How does a binder grip a surface that mixes charged side chains, exposed backbone and small nonpolar patches? Polar groups that lose their water need new partners, while nonpolar ones need a close fit. The target posing this problem is a phosphoribosyltransferase domain-containing protein from Alcaligenaceae, and the binder is a nanobody.

Target: MLRALVPSDCPLCAARSRGGLLCAACEESVCWAARTPASLGLPWRCGRCALPLPEHDTACPDCAERATAFERTIIAFDYAPPADALILQLKNGLRYGRADLLGNLLAEAVRHHVLPLAPATVLVPIPASTASLRRRGFNPAAEIARALGRDLELPVRRDLLRRDREQAKQSSLGRLGRRQAAQNLYASSPRARGLHIGLVDDVMTTGSTMHAAAAALRAAGAASVVALAAARTPGQFPAAPPRRPRAEWRG

Starting binder: AVQLQASGGGFVQPGGSLRLSCAASGFTFDAFYMGWFRQAPGKEREFVSYITDLGLSTWYADSVKGRFTISRDNSKNTVYLQMNSLRAEDTATYYCAKAKYYYMYDVQEAVIYWGQGTQVTVSS

Folding the sequences together gives this model.
Amino acid sequence: MLRALVPSDCPLCAARSRGGLLCAACEESVCWAARTPASLGLPWRCGRCALPLPEHDTACPDCAERATAFERTIIAFDYAPPADALILQLKNGLRYGRADLLGNLLAEAVRHHVLPLAPATVLVPIPASTASLRRRGFNPAAEIARALGRDLELPVRRDLLRRDREQAKQSSLGRLGRRQAAQNLYASSPRARGLHIGLVDDVMTTGSTMHAAAAALRAAGAASVVALAAARTPGQFPAAPPRRPRAEWRG
Amino acid sequence: AVQLQASGGGFVQPGGSLRLSCAASGFTFDAFYMGWFRQAPGKEREFVSYITDLGLSTWYADSVKGRFTISRDNSKNTVYLQMNSLRAEDTATYYCAKAKYYYMYDVQEAVIYWGQGTQVTVSS
């Protein structure tokens, strides 16, 4: 509450802002392609994984070889300059300020989505690897999920999904053993049964991690899984360019 | 060629029930969202319901929540609308819709193809 009233500089342009948030012009500039209908001349997106596509009937290259266990994806922005800096700042030590910002941007994306989340959706962050936790000291997905849950007033459960211990030993396995370990990358608690789950990550690249986590939750009986990522990497079709800052928008 | 054949409409008294069906052909049915819209005379077409390609999530207009249920059977390429506790204001032509969910703010913009309508008339 009080943090939202604290004066701050916009993380992208240094204009006046509050609570560590983007100024309105930068927020519009970096988020508009994820918030604006494709019918207004923007690239299409895959409904499953939010990958930008050149045409509405283009087969999605990230989803074409498998049915995903998550049924749709909501993102705040494409992982490209200048917005990629926000993810890098989170990972490089601005833990709480950037997690709050990314959670707020993702919450706005959820609110702008015409098809809302199921009532009583439970947020579940993708677990970090042991190596990542040792290097960084925190899980970026969990911090984003905490901020997102606070903004949307949704519960966050960190006890429903865990990374399998055998992943930590994967580098010592032979080729066949690595394939079997990859099939068991995540395990879900049976307490996921019947829940509508918002599965949270910081960046979705190909969707493979999101799929594996969602598959574990679905196997445990989750009623549905929606992928929620702060950023989506573009594939072979580039992301729409950012819009001009607010002042240039009017000029 | 895409075809969406809606059926099951008719005359019904207030409080009654109808089940609409929409048989789909000419496309990979389980790759698309399906929906129902309706249009009363002199009014704009309005959203009734959507269902995801896997059938795991559904959405309803506030005016029909708790009374209507959308479902699909992907083995039969068919989407259904079970309409219970019908009211006079439910009188409309009901349209089955093929949709591809793209990151958009208007449910009608998701519609790629409209089926032929089926008439539902609720009167005493």

All structures and outcomes here are computed, with nothing measured in a laboratory. Numbering is sequential along each chain, without an antibody scheme. Edits are always to the binder, whose binding loops are CDR1, CDR2 and CDR3.

## Step 1

Problem: Is the binder predicted to be worse after Tyr33Arg than at the start?

Solution: Yes, far worse. In CDR1, Tyr33 only grazes target Glu71, Arg72 and Leu115, yet arginine leaves no reliable pose. Repulsion from target Arg72 is one possible cause.

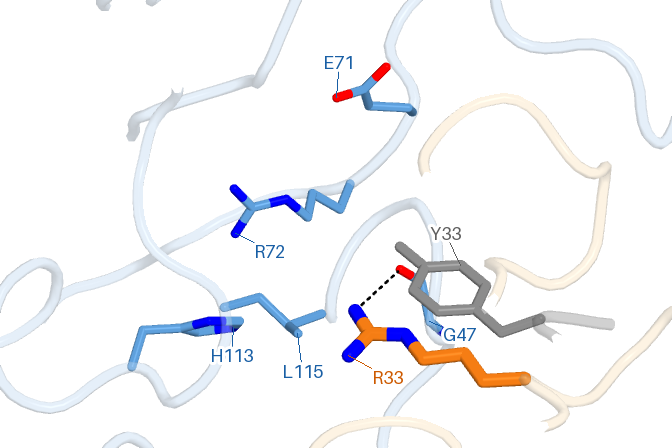
Tyr33Arg near target Glu71, Arg72 and Leu115, with the old side chain gray, the new orange and target residues blue. Each close-up shows one of several predicted models, with close polar atoms joined by dashes; only those that persist from model to model count as bonds in the text.

## Step 2

Problem: Would Thr52Tyr make predicted binding weaker or stronger than at the start?

Solution: Much weaker. Thr52 in CDR2 hydrogen-bonds to target Glu71 and rests against it. With tyrosine the binder's placement becomes uncertain, perhaps because the ring cannot fit.

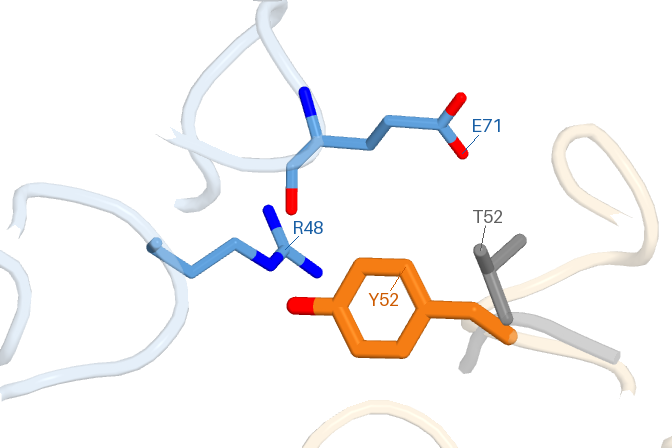
Thr52Tyr, overlaid on the earlier design's pose, with target Arg48 and Glu71.

## Step 3

Problem: How does Tyr103Asn affect the computed favorability of binding?

Solution: It rises sharply, and the edit is kept. In CDR3, Tyr103 contacts target Ala34, Arg45, Ile74, Ile75 and His113. Asn103 instead hydrogen-bonds to the target backbone at Ala34 and Arg35 and lies against His112 and His113. A compact amide seems suited to this exposed backbone. Binder Tyr101 also gains a hydrogen bond to target Val114.

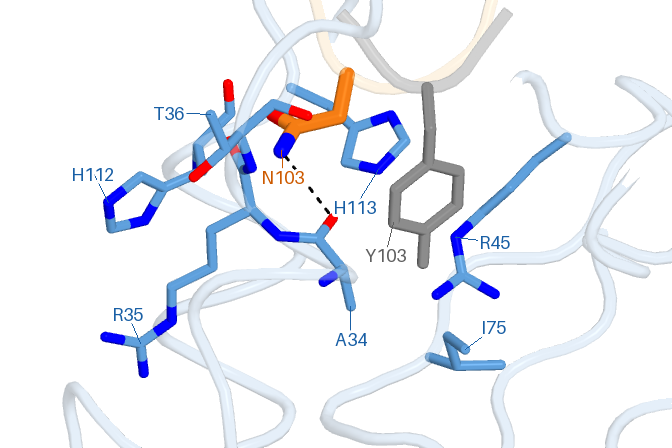
Tyr103Asn among target Ala34, Arg35, Ile75, His112 and His113.

## Step 4

Problem: Could Ala31Ser give a tighter modelled hold than the best design so far?

Solution: No, a far looser one. Neither residue at this CDR1 position steadily touches the target. Binder Leu56 and Tyr102 lose hydrogen bonds elsewhere, but local contacts do not explain why.

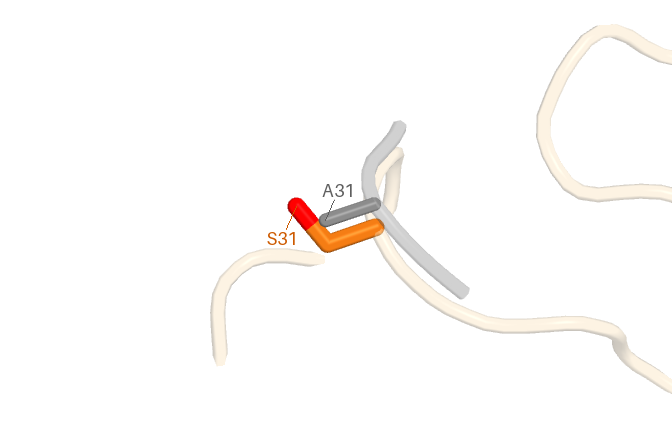
Ala31Ser, with no target residue close enough to draw.

## Step 5

Problem: Consider Tyr105Thr. Does it raise, lower or preserve predicted binding?

Solution: It roughly preserves it, and tyrosine stays. Both CDR3 side chains lean on target Pro37, so the ring appears dispensable here.

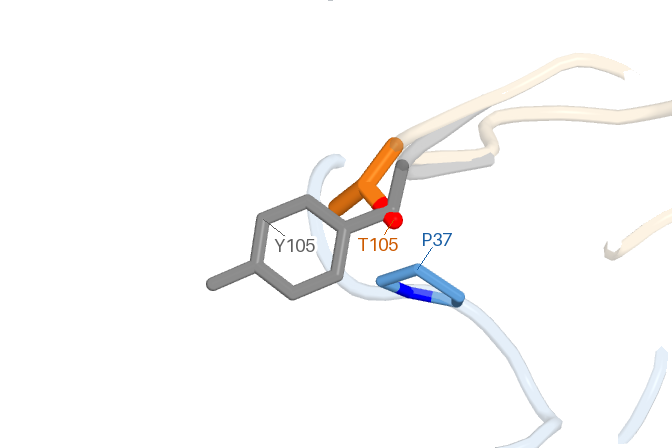
Tyr105Thr beside target Pro37.

## Step 6

Problem: True or false: Asp53Pro is predicted to outperform the best design so far.

Solution: False; it falls far short. Asp53 in CDR2 forms a salt bridge with target Arg48. Proline removes the charge and constrains the backbone, and either could explain why no convincing complex emerges.

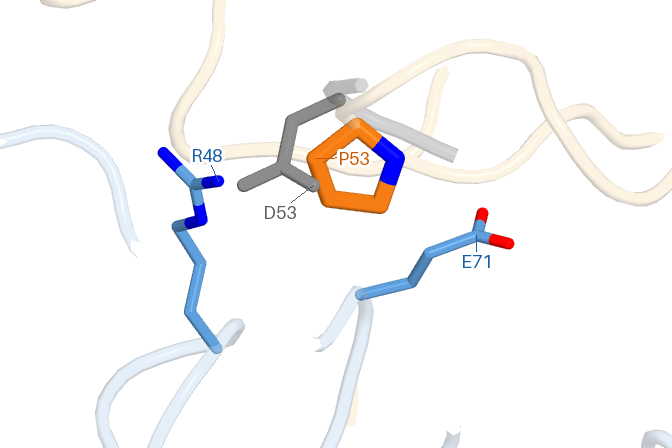
Asp53Pro near target Arg48 and Glu71.

## Step 7

Problem: Is predicted binding worse after Asn103Pro?

Solution: Yes, much worse. Proline trades asparagine's hydrogen bonds to target Ala34 and Arg35 for packing and a backbone hydrogen bond with target Val114. Binder Tyr101 also loses hydrogen bonds, suggesting that CDR3 shifts without the amide.

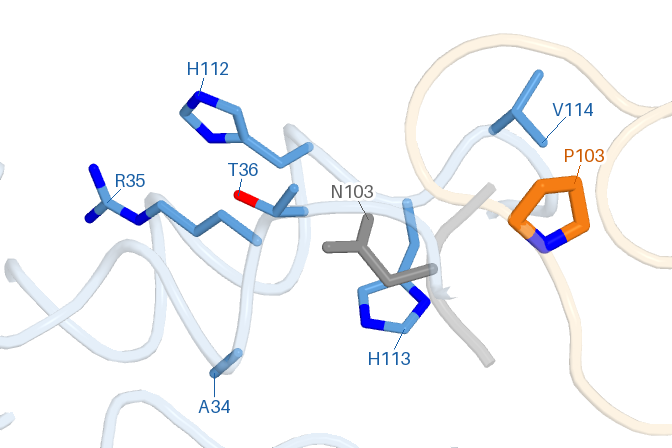
Asn103Pro with target Ala34, Arg35 and Val114.

## Step 8

Problem: Would Trp59Tyr be expected to bind more weakly or more strongly?

Solution: Far more weakly. Trp59 in CDR2 covers target Arg72, Leu115 and Pro116, hydrogen-bonding to that proline's backbone. Tyrosine yields no dependable pose; its smaller ring probably cannot do both jobs.

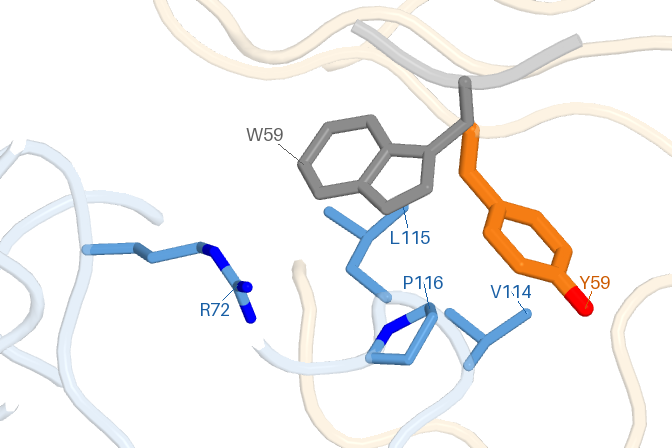
Trp59Tyr beside target Arg72, Leu115 and Pro116.

## Step 9

Problem: What does Gly55Asn do to the computed favorability of binding?

Solution: It drops steeply. Gly55 in CDR2 only brushes target Glu71, yet asparagine leaves the complex uncertain. The loop may need glycine's small size or backbone freedom.

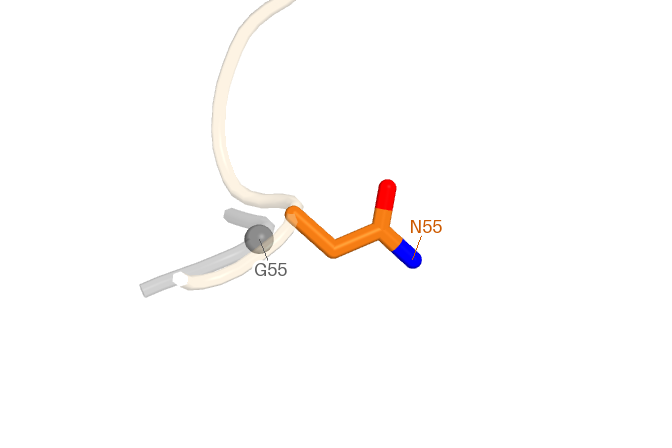
Gly55Asn, with no target residue in drawing range.

## Step 10

Problem: Could Tyr101Ser/Asn103Leu tighten the modelled hold?

Solution: No, it loosens greatly. In CDR3, Tyr101 packs against and hydrogen-bonds to target His113, Val114 and Leu115, whereas serine scarcely reaches target Gly47. Leu103 gives up asparagine's hydrogen bonds and merely skims target His113. Either loss could be responsible.

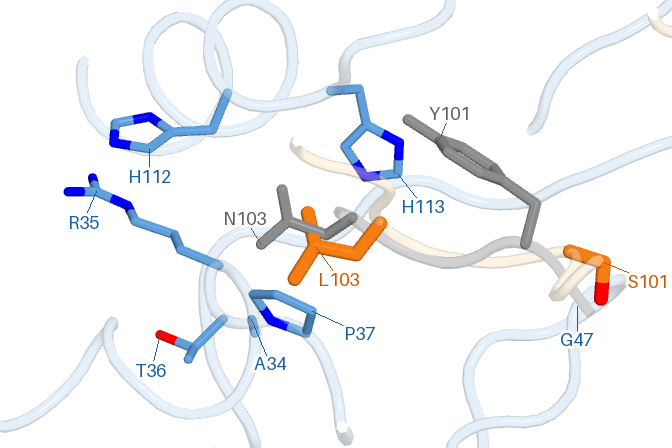
Tyr101Ser/Asn103Leu with target Ala34, Arg35, Gly47 and His113.

## Step 11

Problem: Consider Ala31Ser/Lys100Gln. Does predicted binding rise, fall or hold?

Solution: It rises, and both edits carry forward. Ser31 meets target Ala59, where alanine had no steady partner. In CDR3, Lys100 engages target His56, while Gln100 lies against target Trp44 and Leu53 and hydrogen-bonds to the Thr58 backbone. Ala31Ser alone fares badly, so its effect seems to depend on context, but Lys100Gln is not tested alone and the credit belongs to the pair.

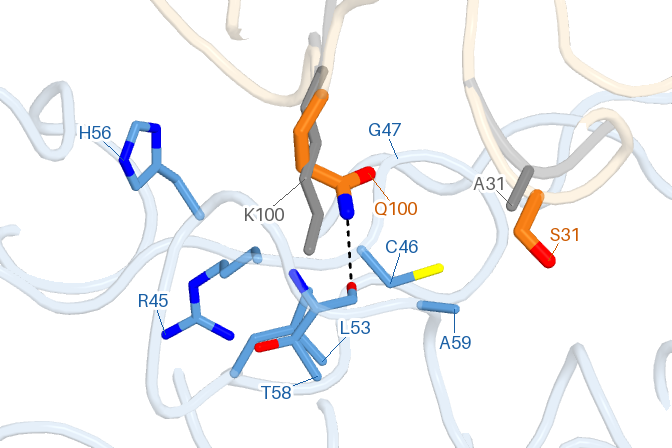
Ala31Ser/Lys100Gln near target Leu53, His56, Thr58 and Ala59.

## Step 12

Problem: True or false: Ser31Trp/Tyr102Trp would beat the best design so far in predicted binding.

Solution: False, by a wide margin. Trp31 keeps contact with target Ala59 and adds Ala64. In CDR3, Trp102 still meets target Arg45 and Ala50 but loses tyrosine's hydrogen bonds to Ile75 and His113. Extra bulk at either position may disturb the fit.

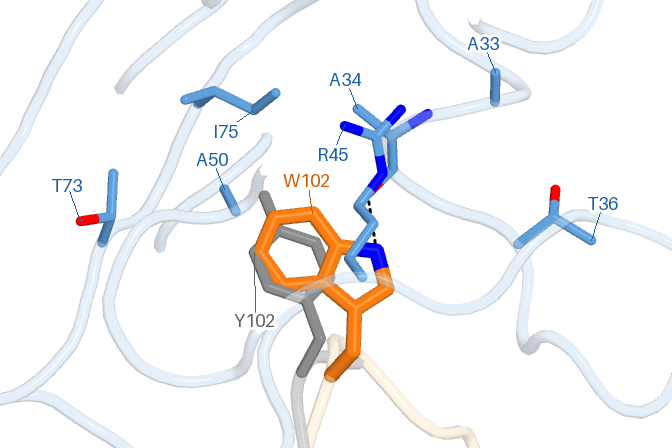
Tyr102Trp among target Arg45, Ala50 and Ile75.

## Step 13

Problem: Does Asp30Ser make for a worse predicted binder?

Solution: No, a better one, and the edit is kept. Both CDR1 residues hydrogen-bond through their backbone to target Arg48, so that contact does not explain the gain. Small rearrangements might: binder Gln100 gains a hydrogen bond to target His56, though other contacts disappear.

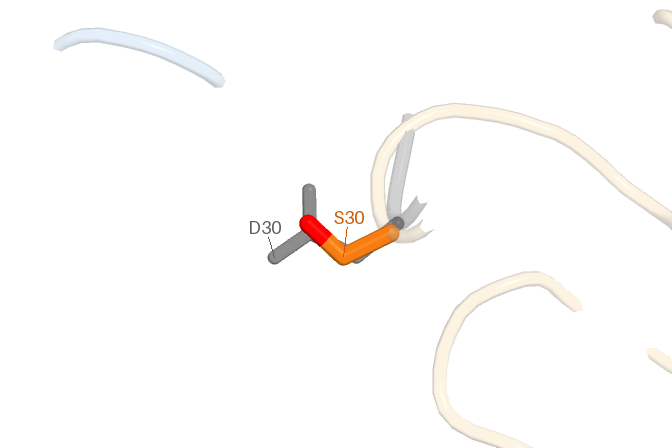
Asp30Ser, with no target residue near enough to show.

## Step 14

Problem: Would Gly55Lys weaken or strengthen modelled binding?

Solution: It weakens it greatly. Lysine, like glycine, hardly touches target Glu71, so contacts offer no explanation. As with asparagine here, the loop's shape may suffer.

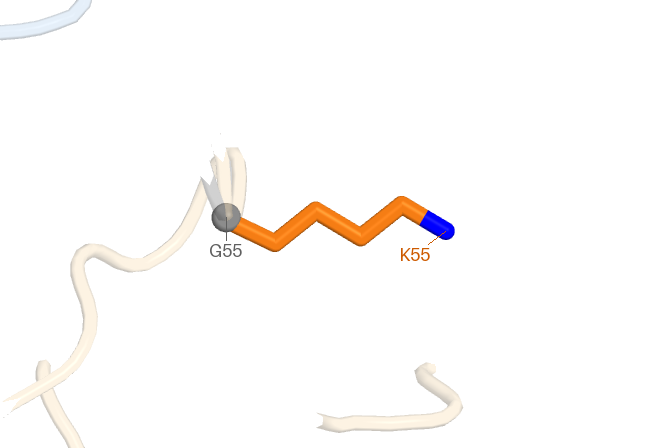
Gly55Lys, with no target residue close enough to appear.

## Step 15

Problem: How does the computed favorability of binding respond to Gln100Ser?

Solution: It is essentially unaffected, and glutamine stays. Serine loses the hydrogen bond to target Thr58 but retains the one from its own backbone to target His56. Glutamine's longer reach appears optional.

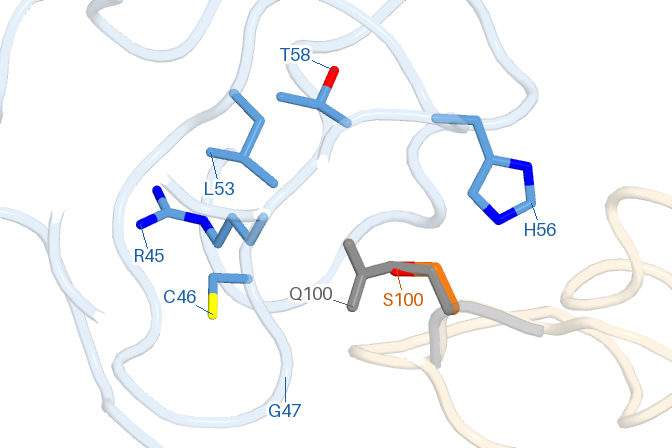
Gln100Ser near target His56 and Thr58.

## Step 16

Problem: Could Asn103Glu give a tighter predicted grip?

Solution: No, a much looser one. Glutamate rests on target Pro37, abandoning the backbone of Ala34 and Arg35. Its carboxylate cannot donate hydrogen bonds as asparagine's amide does, a plausible handicap shared by the proline and leucine side chains.

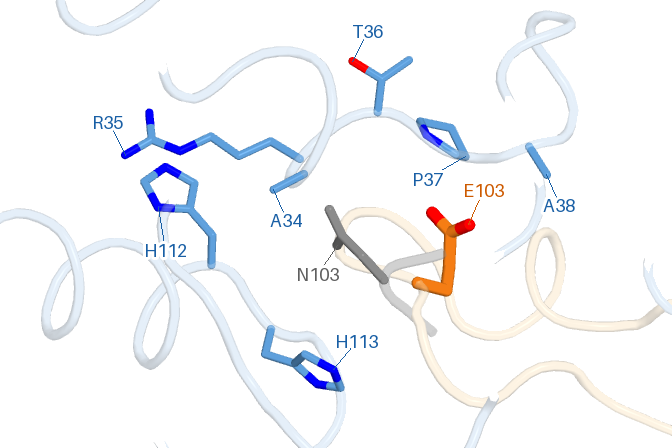
Asn103Glu with target Ala34, Arg35 and Pro37.

## Step 17

Problem: Consider Tyr102Phe/Tyr113Ala. Does it raise, lower or preserve expected binding?

Solution: It lowers it sharply. Phe102 still contacts target Arg45 and Ala50 but, lacking a hydroxyl, loses the hydrogen bond to the Ile75 backbone. Ala113, also in CDR3, forfeits tyrosine's hydrogen bond to target Asp57. The two effects cannot be separated.

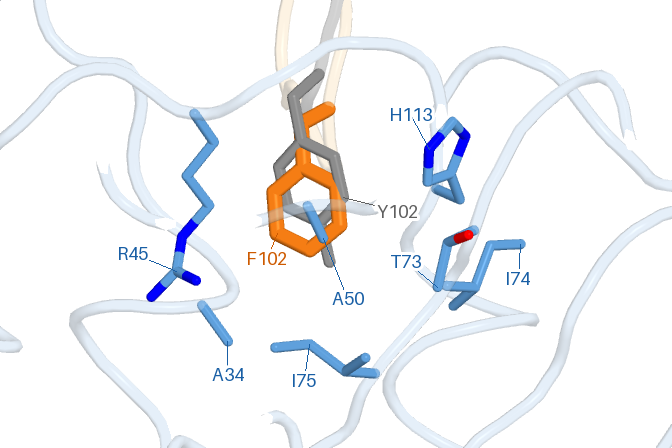
Tyr102Phe among target Arg45, Ala50 and Ile75.

## What this target wants

The best design overall comes from step 13. It carries Asp30Ser/Ala31Ser/Lys100Gln/Tyr103Asn, has a confidently modelled interface and is predicted to bind far better than the start.

Final binder: AVQLQASGGGFVQPGGSLRLSCAASGFTFSSFYMGWFRQAPGKEREFVSYITDLGLSTWYADSVKGRFTISRDNSKNTVYLQMNSLRAEDTATYYCAKAQYYNMYDVQEAVIYWGQGTQVTVSS

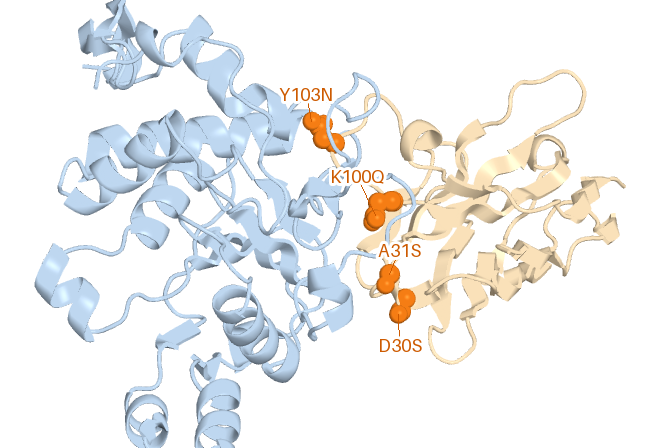
The final complex, with the target pale blue, the binder pale orange and side chains that differ from the start as orange spheres.

In the binder's CDR2, the predictions favor a small hydroxyl side chain at 52 for target Glu71, an acid at 53 for target Arg48, glycine at 55, and tryptophan at 59 across target Arg72, Leu115 and Pro116.

In CDR3, they favor hydrogen bonds to exposed target backbone, most clearly from asparagine at 103. Tyrosines at 101 and 102 appear to serve likewise, although that evidence comes from paired edits. Position 100 accepts glutamine or serine, and 105 tyrosine or threonine. In CDR1, serine is favored at 30, but at 31 only alongside the change at 100.

The predictions disfavor arginine at binder position 33, bulk at 52, proline at 53, asparagine or lysine at 55, a smaller ring at 59, and every tested alternative to asparagine at 103.